Substitutions in an antibody Fv against a GIY-YIG nuclease superfamily protein

An aspartate in a loop was the most distinctive residue of this site, a negative charge near a largely hydrophobic stretch of strand. It belongs to a GIY-YIG nuclease superfamily protein from Planctomycetota, here the target of an antibody Fv. All structures were computed, and every statement about binding rests on a prediction rather than a measurement.

Target sequence: MTIAADSSSSNPPSPDPPGDDPPASPWFVYMLRCDDDSLYTGVTTDLERRCGQHNKGSASRYTRSRLPVVLVYQEEQADRSAALKRELRIKALTRRQKESLIRPAE

Starting Fv: VH: QVQLVQSGAEVKKPGASVKVSCKASGYTFTSYEMNWVRQAPRQGLEWMGMINPNIRFTRYAQKFKDRVTMTRDTSTSTVYMELSSLRSEDTAVYYCARLLGIRSEFYLDYWGQGTLVTVSS VL: DIVMTQTPLSLSVTPGQPASISCRSSESLLNSRGIAFLYWYLHKPGQPPQLLIYLVSNRASGVPDRFSGSGSGTDFTLKISRVEAEDVGVYYCMQMSFESYTFGGGTKVEIK

Computed backbone of the complex, before any changes:
Amino acid sequence: MTIAADSSSSNPPSPDPPGDDPPASPWFVYMLRCDDDSLYTGVTTDLERRCGQHNKGSASRYTRSRLPVVLVYQEEQADRSAALKRELRIKALTRRQKESLIRPAE
Amino acid sequence: QVQLVQSGAEVKKPGASVKVSCKASGYTFTSYEMNWVRQAPRQGLEWMGMINPNIRFTRYAQKFKDRVTMTRDTSTSTVYMELSSLRSEDTAVYYCARLLGIRSEFYLDYWGQGTLVTVSS
Amino acid sequence: DIVMTQTPLSLSVTPGQPASISCRSSESLLNSRGIAFLYWYLHKPGQPPQLLIYLVSNRASGVPDRFSGSGSGTDFTLKISRVEAEDVGVYYCMQMSFESYTFGGGTKVEIK
Repeated sequence: MTIAADSSSSNPPSPDPPGDDPPASPWFVYMLRCDDDSLYTGVTTDLERRCGQHNKGSASRYTRSRLPVVLVYQEEQADRSAALKRELRIKALTRRQKESLIRPAE
Repeated sequence: QVQLVQSGAEVKKPGASVKVSCKASGYTFTSYEMNWVRQAPRQGLEWMGMINPNIRFTRYAQKFKDRVTMTRDTSTSTVYMELSSLRSEDTAVYYCARLLGIRSEFYLDYWGQGTLVTVSS
Repeated sequence: DIVMTQTPLSLSVTPGQPASISCRSSESLLNSRGIAFLYWYLHKPGQPPQLLIYLVSNRASGVPDRFSGSGSGTDFTLKISRVEAEDVGVYYCMQMSFESYTFGGGTKVEIK
């Protein structure tokens, strides 16, 4: 099944700069809560840098029109491939299912 | 209503560490980032860093990055700020402050009462 | 880090007279949506800081309308149309447009 970048971003996940050795940083799948209460899903190796890019309006057309954004979910993945697969699964969730990830049973 | 209650004043010697607590009540603790701001005597306000208590994500001001650790305990709705390798310049009142970040409101809305940390030999 | 420069460092004001405080950032605080995450706080002795103005020009709940904020880009101003005794304290601008939040150096307001 072809993935849909339904977070209103047609750009691929932002890759980290290539290096000579594997990155020491883990891969993260994350969600941002936007100004209009929508949820954006992405991947990165540096959550702090990426959240800053989003709030400057330089990360995604989707979030750029919905600032400010707040990081509300993250999970670590073993490598880039795992992160991309997990991103797709999260994007396919209903809103209620995404909220359950953000606030597990209380 | 919303309250942020901090631990009491501390007196420390140079080189020691201090751990200040901030207990939250009156709201869903894990839904809001917590920030730490300090003020040394005759100095201005200085942001130290933040923690998202749901996911343990932290961000620290560069000045403190090597000496500060922020943690939390969701069972007690408490955030902790630990500052190590204390110097006399770390004498200050330390505040926790909650970030309100919804529906175009993005500011520190509730503040703790402050905790005086005195570093003296 | 973004440097926030406040002027003046102190003000001594006759009650009922206006006061004006300037804040300048080392880089533009505007994002691509035209939002500047610029704030004004009042820090009175013995109390935690109190929010006065958020996002350049919005008064926080309970803040009197004699307080107003303005500015864009790198230059911001807090005005008090008529200073009252309860306005004594240190005023700080603060930016949250970047990942490391920074305060201005403060402006002490006193009554003469």

Numbering runs sequentially along each chain and follows no antibody scheme. Binder residues carry VH or VL, and the parent sequence means the best design at that point.

In the starting model, VH I55 and VH F57 of CDR-H2 lay against the target strand around L71, with the phenylalanine also reaching the helix at target L47 and E48. CDR-L1 ran along the target segment from R64 to P68, while CDR-L1 and CDR-H3 both met the aspartate, target D35.

The first mutant, VH F57Y/R59H with VL S97D, had weaker predicted binding. In the parent sequence, VH F57 covered target L47, E48 and L71, VH R59 rested on E48, and VL S97 in CDR-L3 grazed target K56. An added hydroxyl beside the leucines or the loss of positive charge near the glutamate may have been costly, but the mutant had no reliable placement from which to read new contacts.

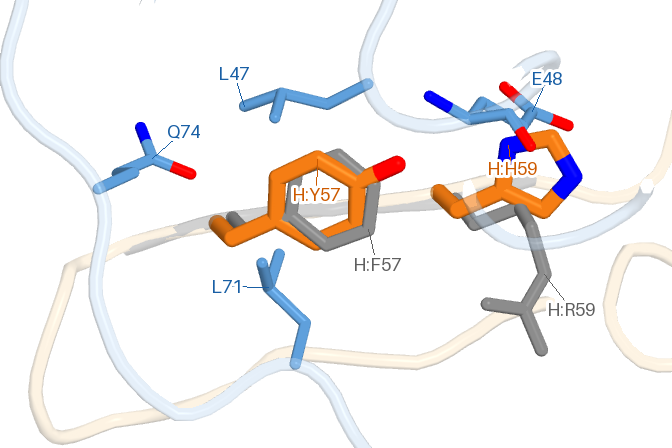
VH F57Y/R59H overlaid on the parent pose near target L47, E48 and L71, with old side chains gray, new ones orange and target residues blue. Here and below, any dashes link polar atoms that lie close in one sampled model; the discussion ignores those that don't recur across predictions.

VH E33R with VL S32E/R33I was predicted to impair binding. VL R33 in CDR-L1 had formed a salt bridge with target D35 and a hydrogen bond to the backbone of target L67, while VL S32 leaned on target R64. Isoleucine cannot pair with a carboxylate, which offers a likely explanation, though the new arrangement was uncertain. VH E33 in CDR-H1 had only brushed target V70.

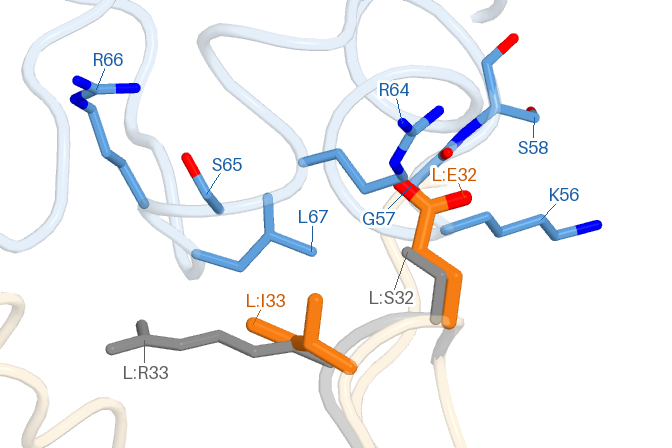
VL S32E/R33I overlaid on the parent pose beside target R64, S65, R66 and L67.

For VH R59K with VL R33Q/E99H, predicted binding was weaker. Lysine kept the positive charge that had been near target E48, a residue VL E99 hardly reached. Glutamine at VL 33 could still donate hydrogen bonds but had no charge for target D35. That loss is a plausible cause, although no dependable complex emerged to confirm it.

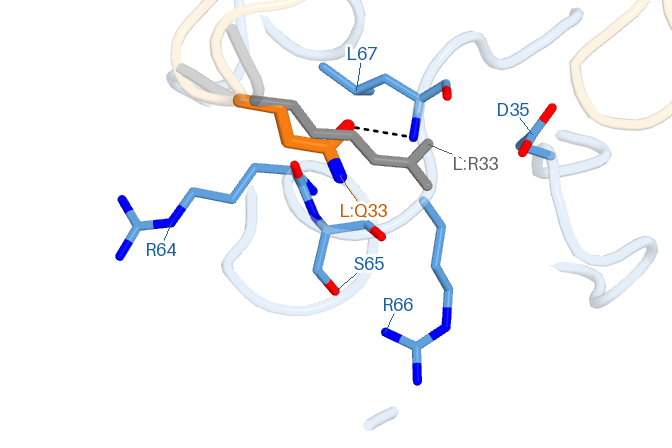
VL R33Q with target D35 and the segment from R64 to L67.

Combining VH E33A with VL S32F/R33Y weakened predicted binding. Bulky aromatic rings replaced a small serine and the salt-bridging arginine opposite a mostly polar part of the target. They may have fitted poorly there, but the binding geometry was unresolved, and the alanine could also have contributed.

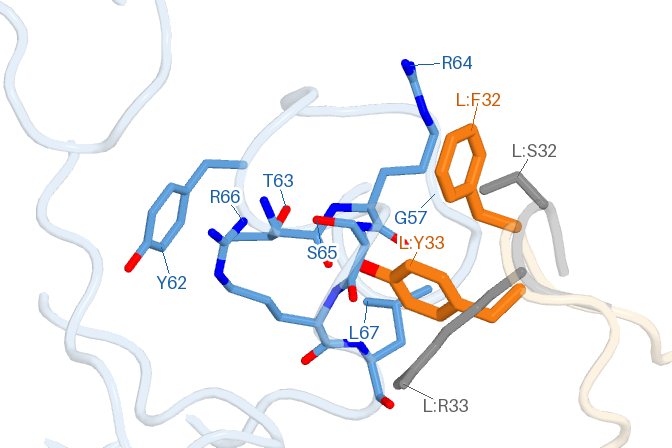
VL S32F/R33Y overlaid on the parent pose along target Y62 to L67.

VH I55T with VL E99Y was predicted to impair binding. VH I55 had packed against target L71, Y73 and Q74, and the smaller, more polar threonine would probably cover that strand less well. The tyrosine added bulk at a CDR-L3 position that had just skimmed target E48. The mutant could not be placed with confidence, and the starting design remained the parent sequence.

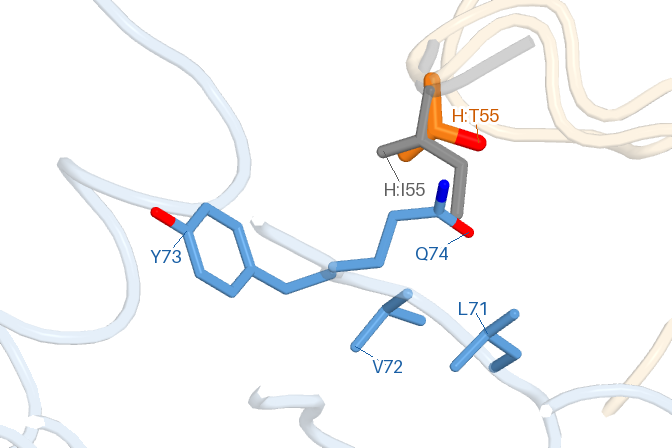
VH I55T overlaid on the parent pose against target L71, V72, Y73 and Q74.

With VH I55L/S104A and VL F98Y, predicted binding was stronger. VH L55 kept the isoleucine's contacts and added target V72, suggesting that branching farther from the backbone suited this strand. VH A104 in CDR-H3 lost the serine's side-chain hydrogen bond to target D35 but retained the backbone one. VL Y98 lay on the target helix at C51, G52 and N55, whereas the phenylalanine had touched K56.

CDR-L1 also gained contacts: VL S32 hydrogen-bonded to the backbone of target R64, and VL R33 bonded to the backbone of target S65 and packed against R66. No single substitution could be credited, and all three entered the parent sequence.

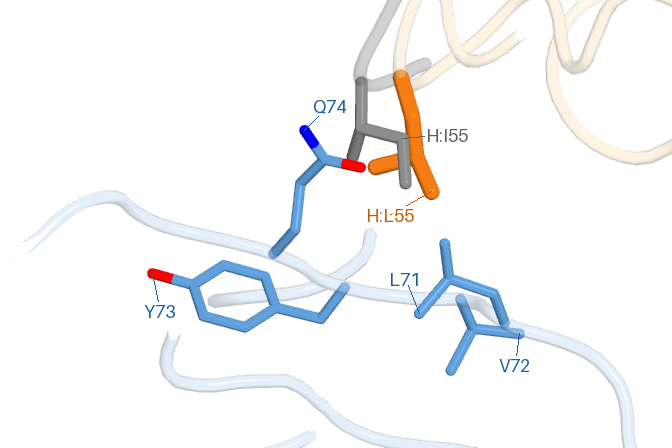
VH I55L against target L71, V72, Y73 and Q74.

VH F57L with VL Y98K made predicted binding much weaker. Both substitutions removed aromatic rings from the target helix, one at L47 and E48, the other at C51, G52 and N55. Leucine offers less flat surface, and lysine would bring a positive charge near target K56. Lost packing seems a reasonable inference, though the model gave no trustworthy new contacts.

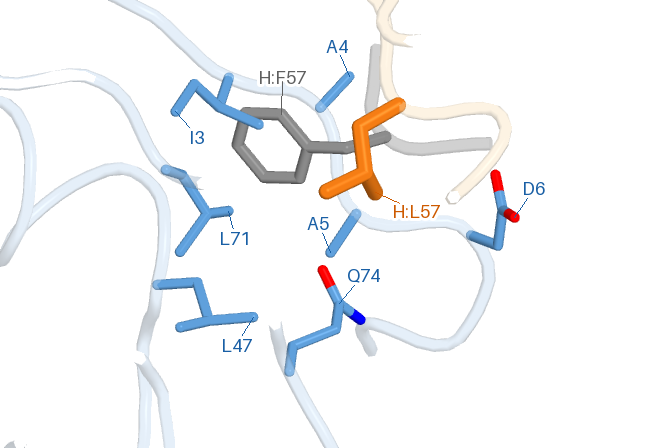
VH F57L with target L47, L71, Q74 and the stretch from I3 to D6.

The mutant VH L55I with VL S100L was predicted to impair binding severely. It restored the isoleucine that had not reached target V72 and enlarged a CDR-L3 residue with no consistent target contact. Since the starting design had accommodated isoleucine, the reversion may not account for the whole loss. The new leucine could have disturbed its loop, but the complex was too uncertain to tell.

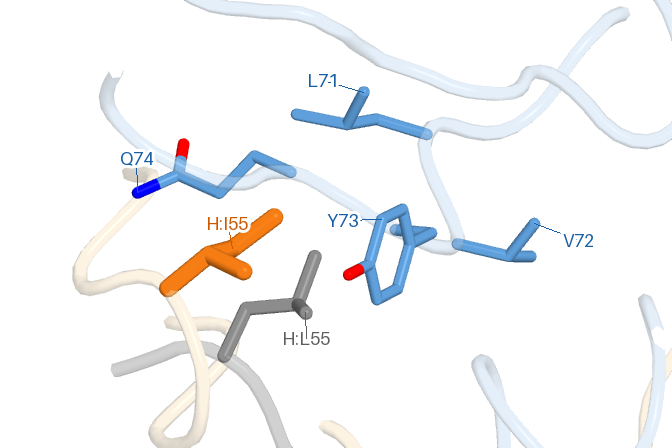
VH L55I beside the target strand from L71 to Q74.

VH E33D/N54R with VL S32I gave weaker predicted binding. VH N54 in CDR-H2 had hydrogen-bonded to the backbone of target I102, and VL S32 to the backbone of target R64. Isoleucine has no hydroxyl for such a bond, and arginine is much longer than asparagine. With no settled pose, neither change could be separated from the shortening of VH E33 near target V70.

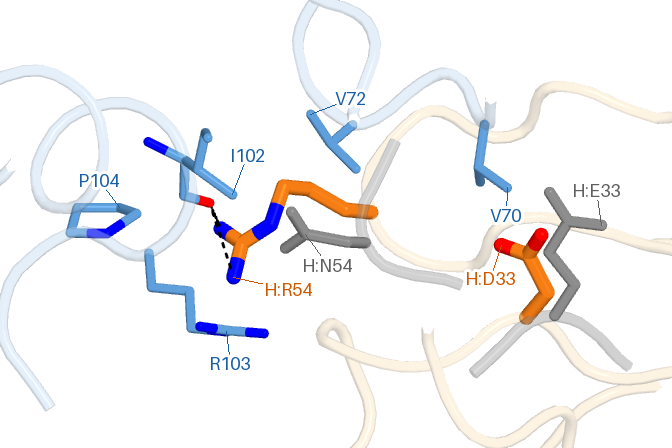
VH E33D/N54R with target V70, V72, I102, R103 and P104.

For VH S31T/R103L with VL Y98N, predicted binding was far weaker. VH S31 had made only glancing contact with target R103, as had VH R103 with target D35 and D37. The clearest apparent cost was trading the VL Y98 ring on the helix for a small amide. Removing a CDR-H3 positive charge near the acidic loop may have added to it, though the mutant's own contacts were undetermined.

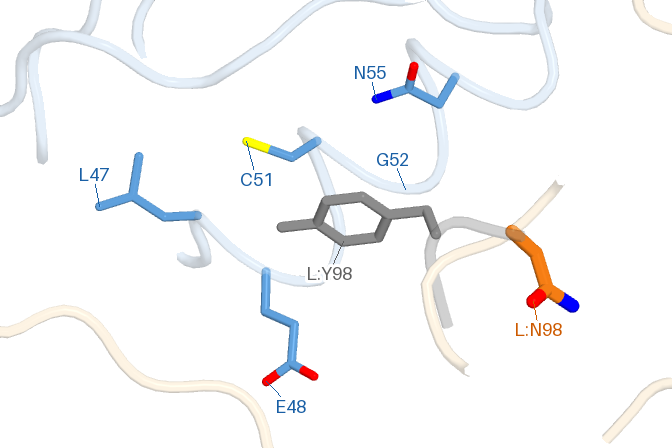
VL Y98N overlaid on the parent pose at target C51, G52 and N55.

VH A104V with VL R33Q/Y98R was predicted to impair binding greatly. It removed both the charge paired with target D35 and the ring on the target helix. A branched valine might also have crowded the spot where the VH A104 backbone bonded to D35. Any of these could have mattered, and no credible docking was obtained.

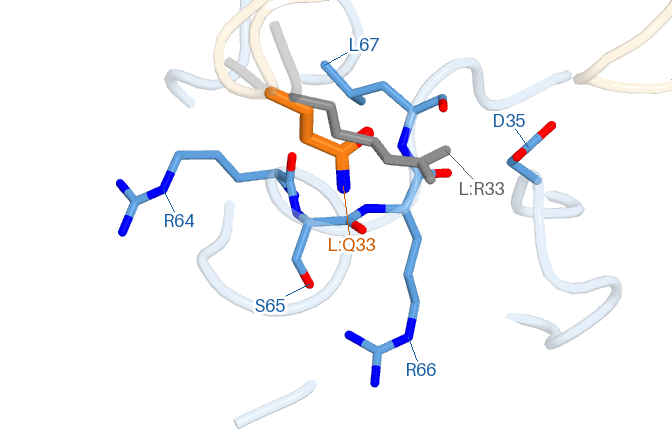
VL R33Q overlaid on the parent pose near target D35, S65, R66 and L67.

Pairing VH R103Y with VL R33G left predicted binding much weaker. Glycine has no side chain to bridge to target D35 or lie along S65 to L67, and it may have loosened CDR-L1. The tyrosine took away another positive charge near target D35 and D37. The placement was unreliable, but the acidic loop had plausibly lost its charge partners.

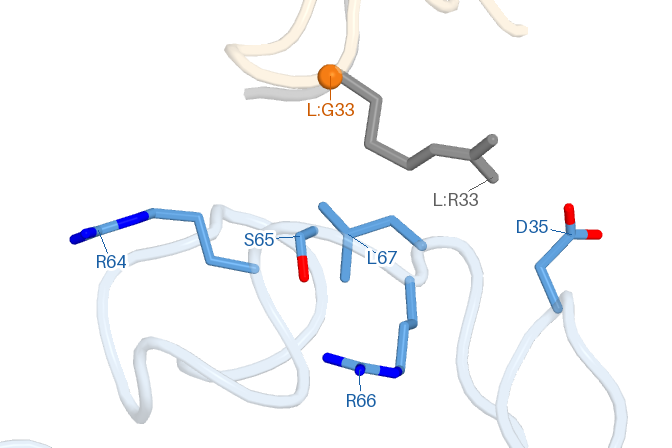
VL R33G overlaid on the parent pose with target D35 and R64 to L67.

VH S31D/N54R/G101R was predicted to improve binding. VH D31 in CDR-H1 formed a salt bridge with target R103, and VH R101 in CDR-H3 reached target V70, where glycine had made no lasting contact. VH R54 gave up the hydrogen bond to target I102 and packed against target R103 despite their like charges. VL R33 also lost its bond to the target S65 backbone.

The new salt bridge and packing probably outweighed those costs. VH N54R had now appeared in both a losing and a winning combination, so its own effect was unclear. All three substitutions were carried forward.

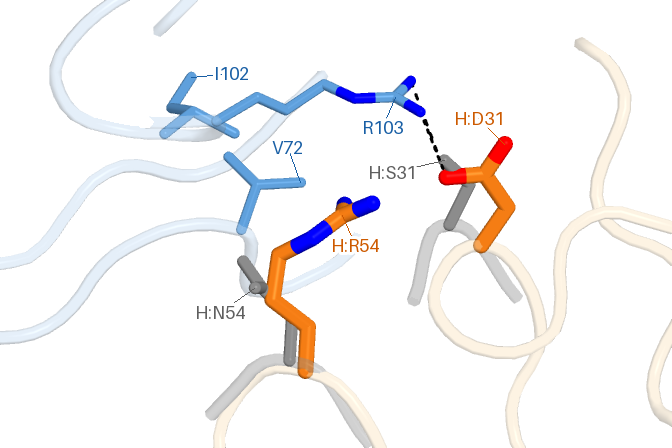
VH S31D/N54R with target V72, I102 and R103.

VH E105R with VL S32I/A36S had much weaker predicted binding. Neither VH E105 in CDR-H3 nor VL A36 in CDR-L1 had touched the target steadily, whereas VL S32 had packed on target R64 and bonded to its backbone. Losing that hydroxyl was the most visible cost, though the altered interface could not be modelled with confidence.

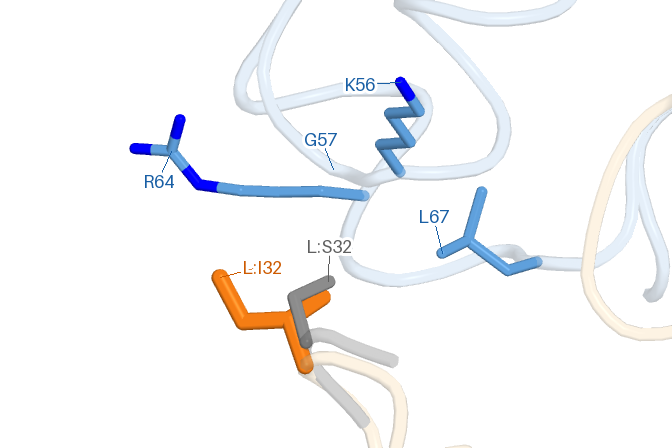
VL S32I near target K56, G57, R64 and L67.

VH E105R with VL S32I, this time leaving VL A36 alone, was predicted to impair binding sharply. VL A36S was therefore not needed for a large loss. Isoleucine may have crowded the target backbone at R64, or the charge reversal may have unsettled a CDR-H3 already holding VH R101 and VH R103. No firm pose distinguished these possibilities.

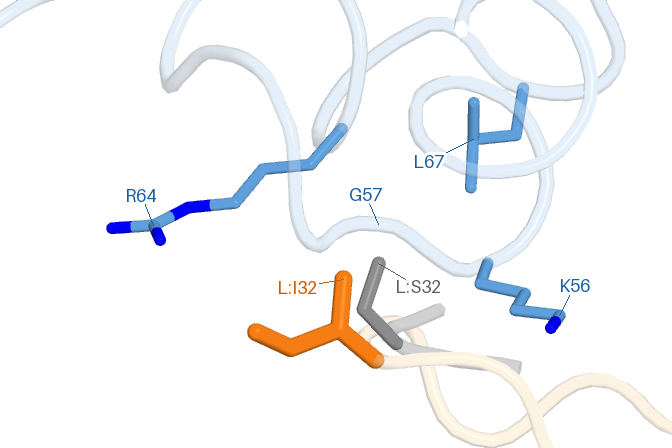
The VL S32I substitution among target K56, G57, R64 and L67.

With VH D31T/F57W, predicted binding became far weaker. Threonine could not keep the salt bridge to target R103, and tryptophan may have been too large for the surface formed by target L47, E48 and L71. Its position was not established. Tyrosine, leucine and tryptophan at VH 57 had each accompanied a loss, always alongside other substitutions.

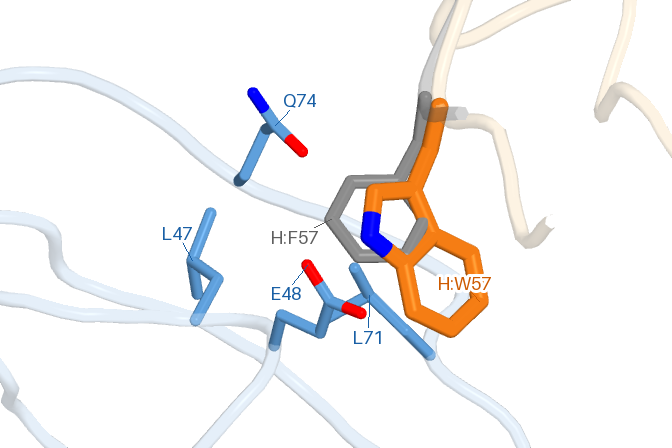
VH F57W with target L47, E48, L71 and Q74.

VH R103E with VL R33H was predicted to impair binding heavily. VH R103 had hovered at the edge of target D35, D36, D37 and P68, where a glutamate would probably be repelled by the aspartates. Histidine is shorter than arginine and mostly neutral, so it was unlikely to preserve the VL R33 salt bridge. Both readings rest on the parent sequence, because the mutant's orientation was uncertain.

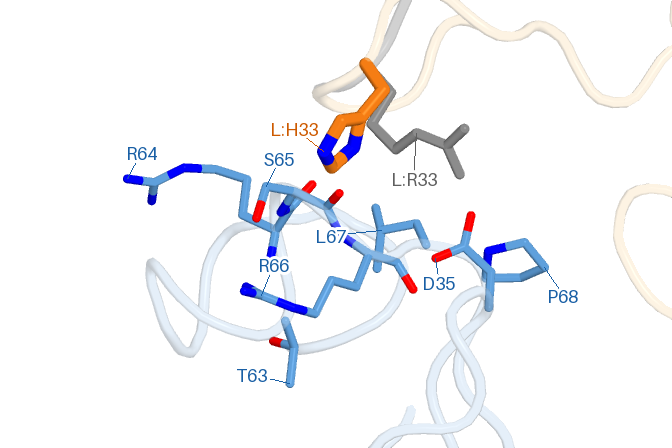
VL R33H overlaid on the parent pose with target D35 and T63 to P68.

VH L99A with VL M96Q gave stronger predicted binding. These positions, in CDR-H3 and CDR-L3, had no steady target contact before or after, so direct contacts do not explain the result. The pose shifted, perhaps because the loops packed differently within the Fv. VH A104 gained contact with target P68 and VH F106 with target V70, while VH R101 came near the like charge of target R33. VH R59 left target E48, and VL S32 left target R64. Both substitutions were kept.

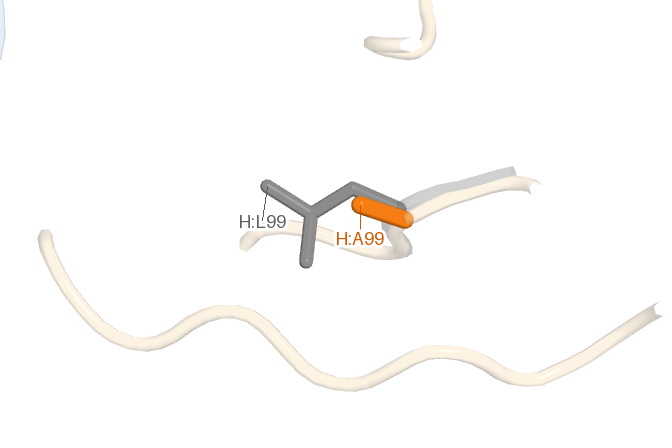
VH L99A with the earlier binder overlaid on the new pose and no target residue close enough to draw.

That mutant was the best design overall, carrying VH S31D/N54R/L99A/G101R/S104A, VH I55L and VL M96Q/F98Y. Its predicted binding was much stronger than that of the starting Fv, although the modelled interface was only moderately confident.

Final Fv: VH: QVQLVQSGAEVKKPGASVKVSCKASGYTFTDYEMNWVRQAPRQGLEWMGMINPRLRFTRYAQKFKDRVTMTRDTSTSTVYMELSSLRSEDTAVYYCARALRIRAEFYLDYWGQGTLVTVSS VL: DIVMTQTPLSLSVTPGQPASISCRSSESLLNSRGIAFLYWYLHKPGQPPQLLIYLVSNRASGVPDRFSGSGSGTDFTLKISRVEAEDVGVYYCMQQSYESYTFGGGTKVEIK

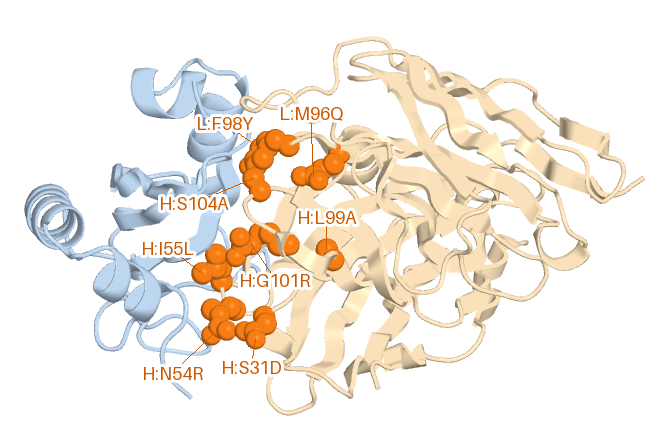
The final complex, with the target pale blue, the binder pale orange and side chains that differ from the start as orange spheres.

Against this target, the predictions favored arginine at VL 33, paired with target D35. Every mutant that replaced it fared worse, though none changed it alone. In the final model, VL N31 and VH R103 also hydrogen-bonded to that aspartate, the latter to its backbone, and the small, polar VL S32 bonded to the backbone of target S65 and L67. Complementary charges appeared elsewhere too, with VH D31 at target R103 and the framework residue VH K65 at target E48.

For packing, the predictions favored leucine at VH 55 on target L71 to Y73, phenylalanine at VH 57 across target L47, E48 and L71, and tyrosine at VL 98 on target C51, G52 and N55. VH A104 and VL F37 covered target P68, and VH F106 covered target V70, in a pose that came with alanine at VH 99 and glutamine at VL 96. They disfavored combinations that removed positive charge near the acidic loop, put a larger residue at VL 32, replaced VH F57 or took the aromatic ring from VL 98.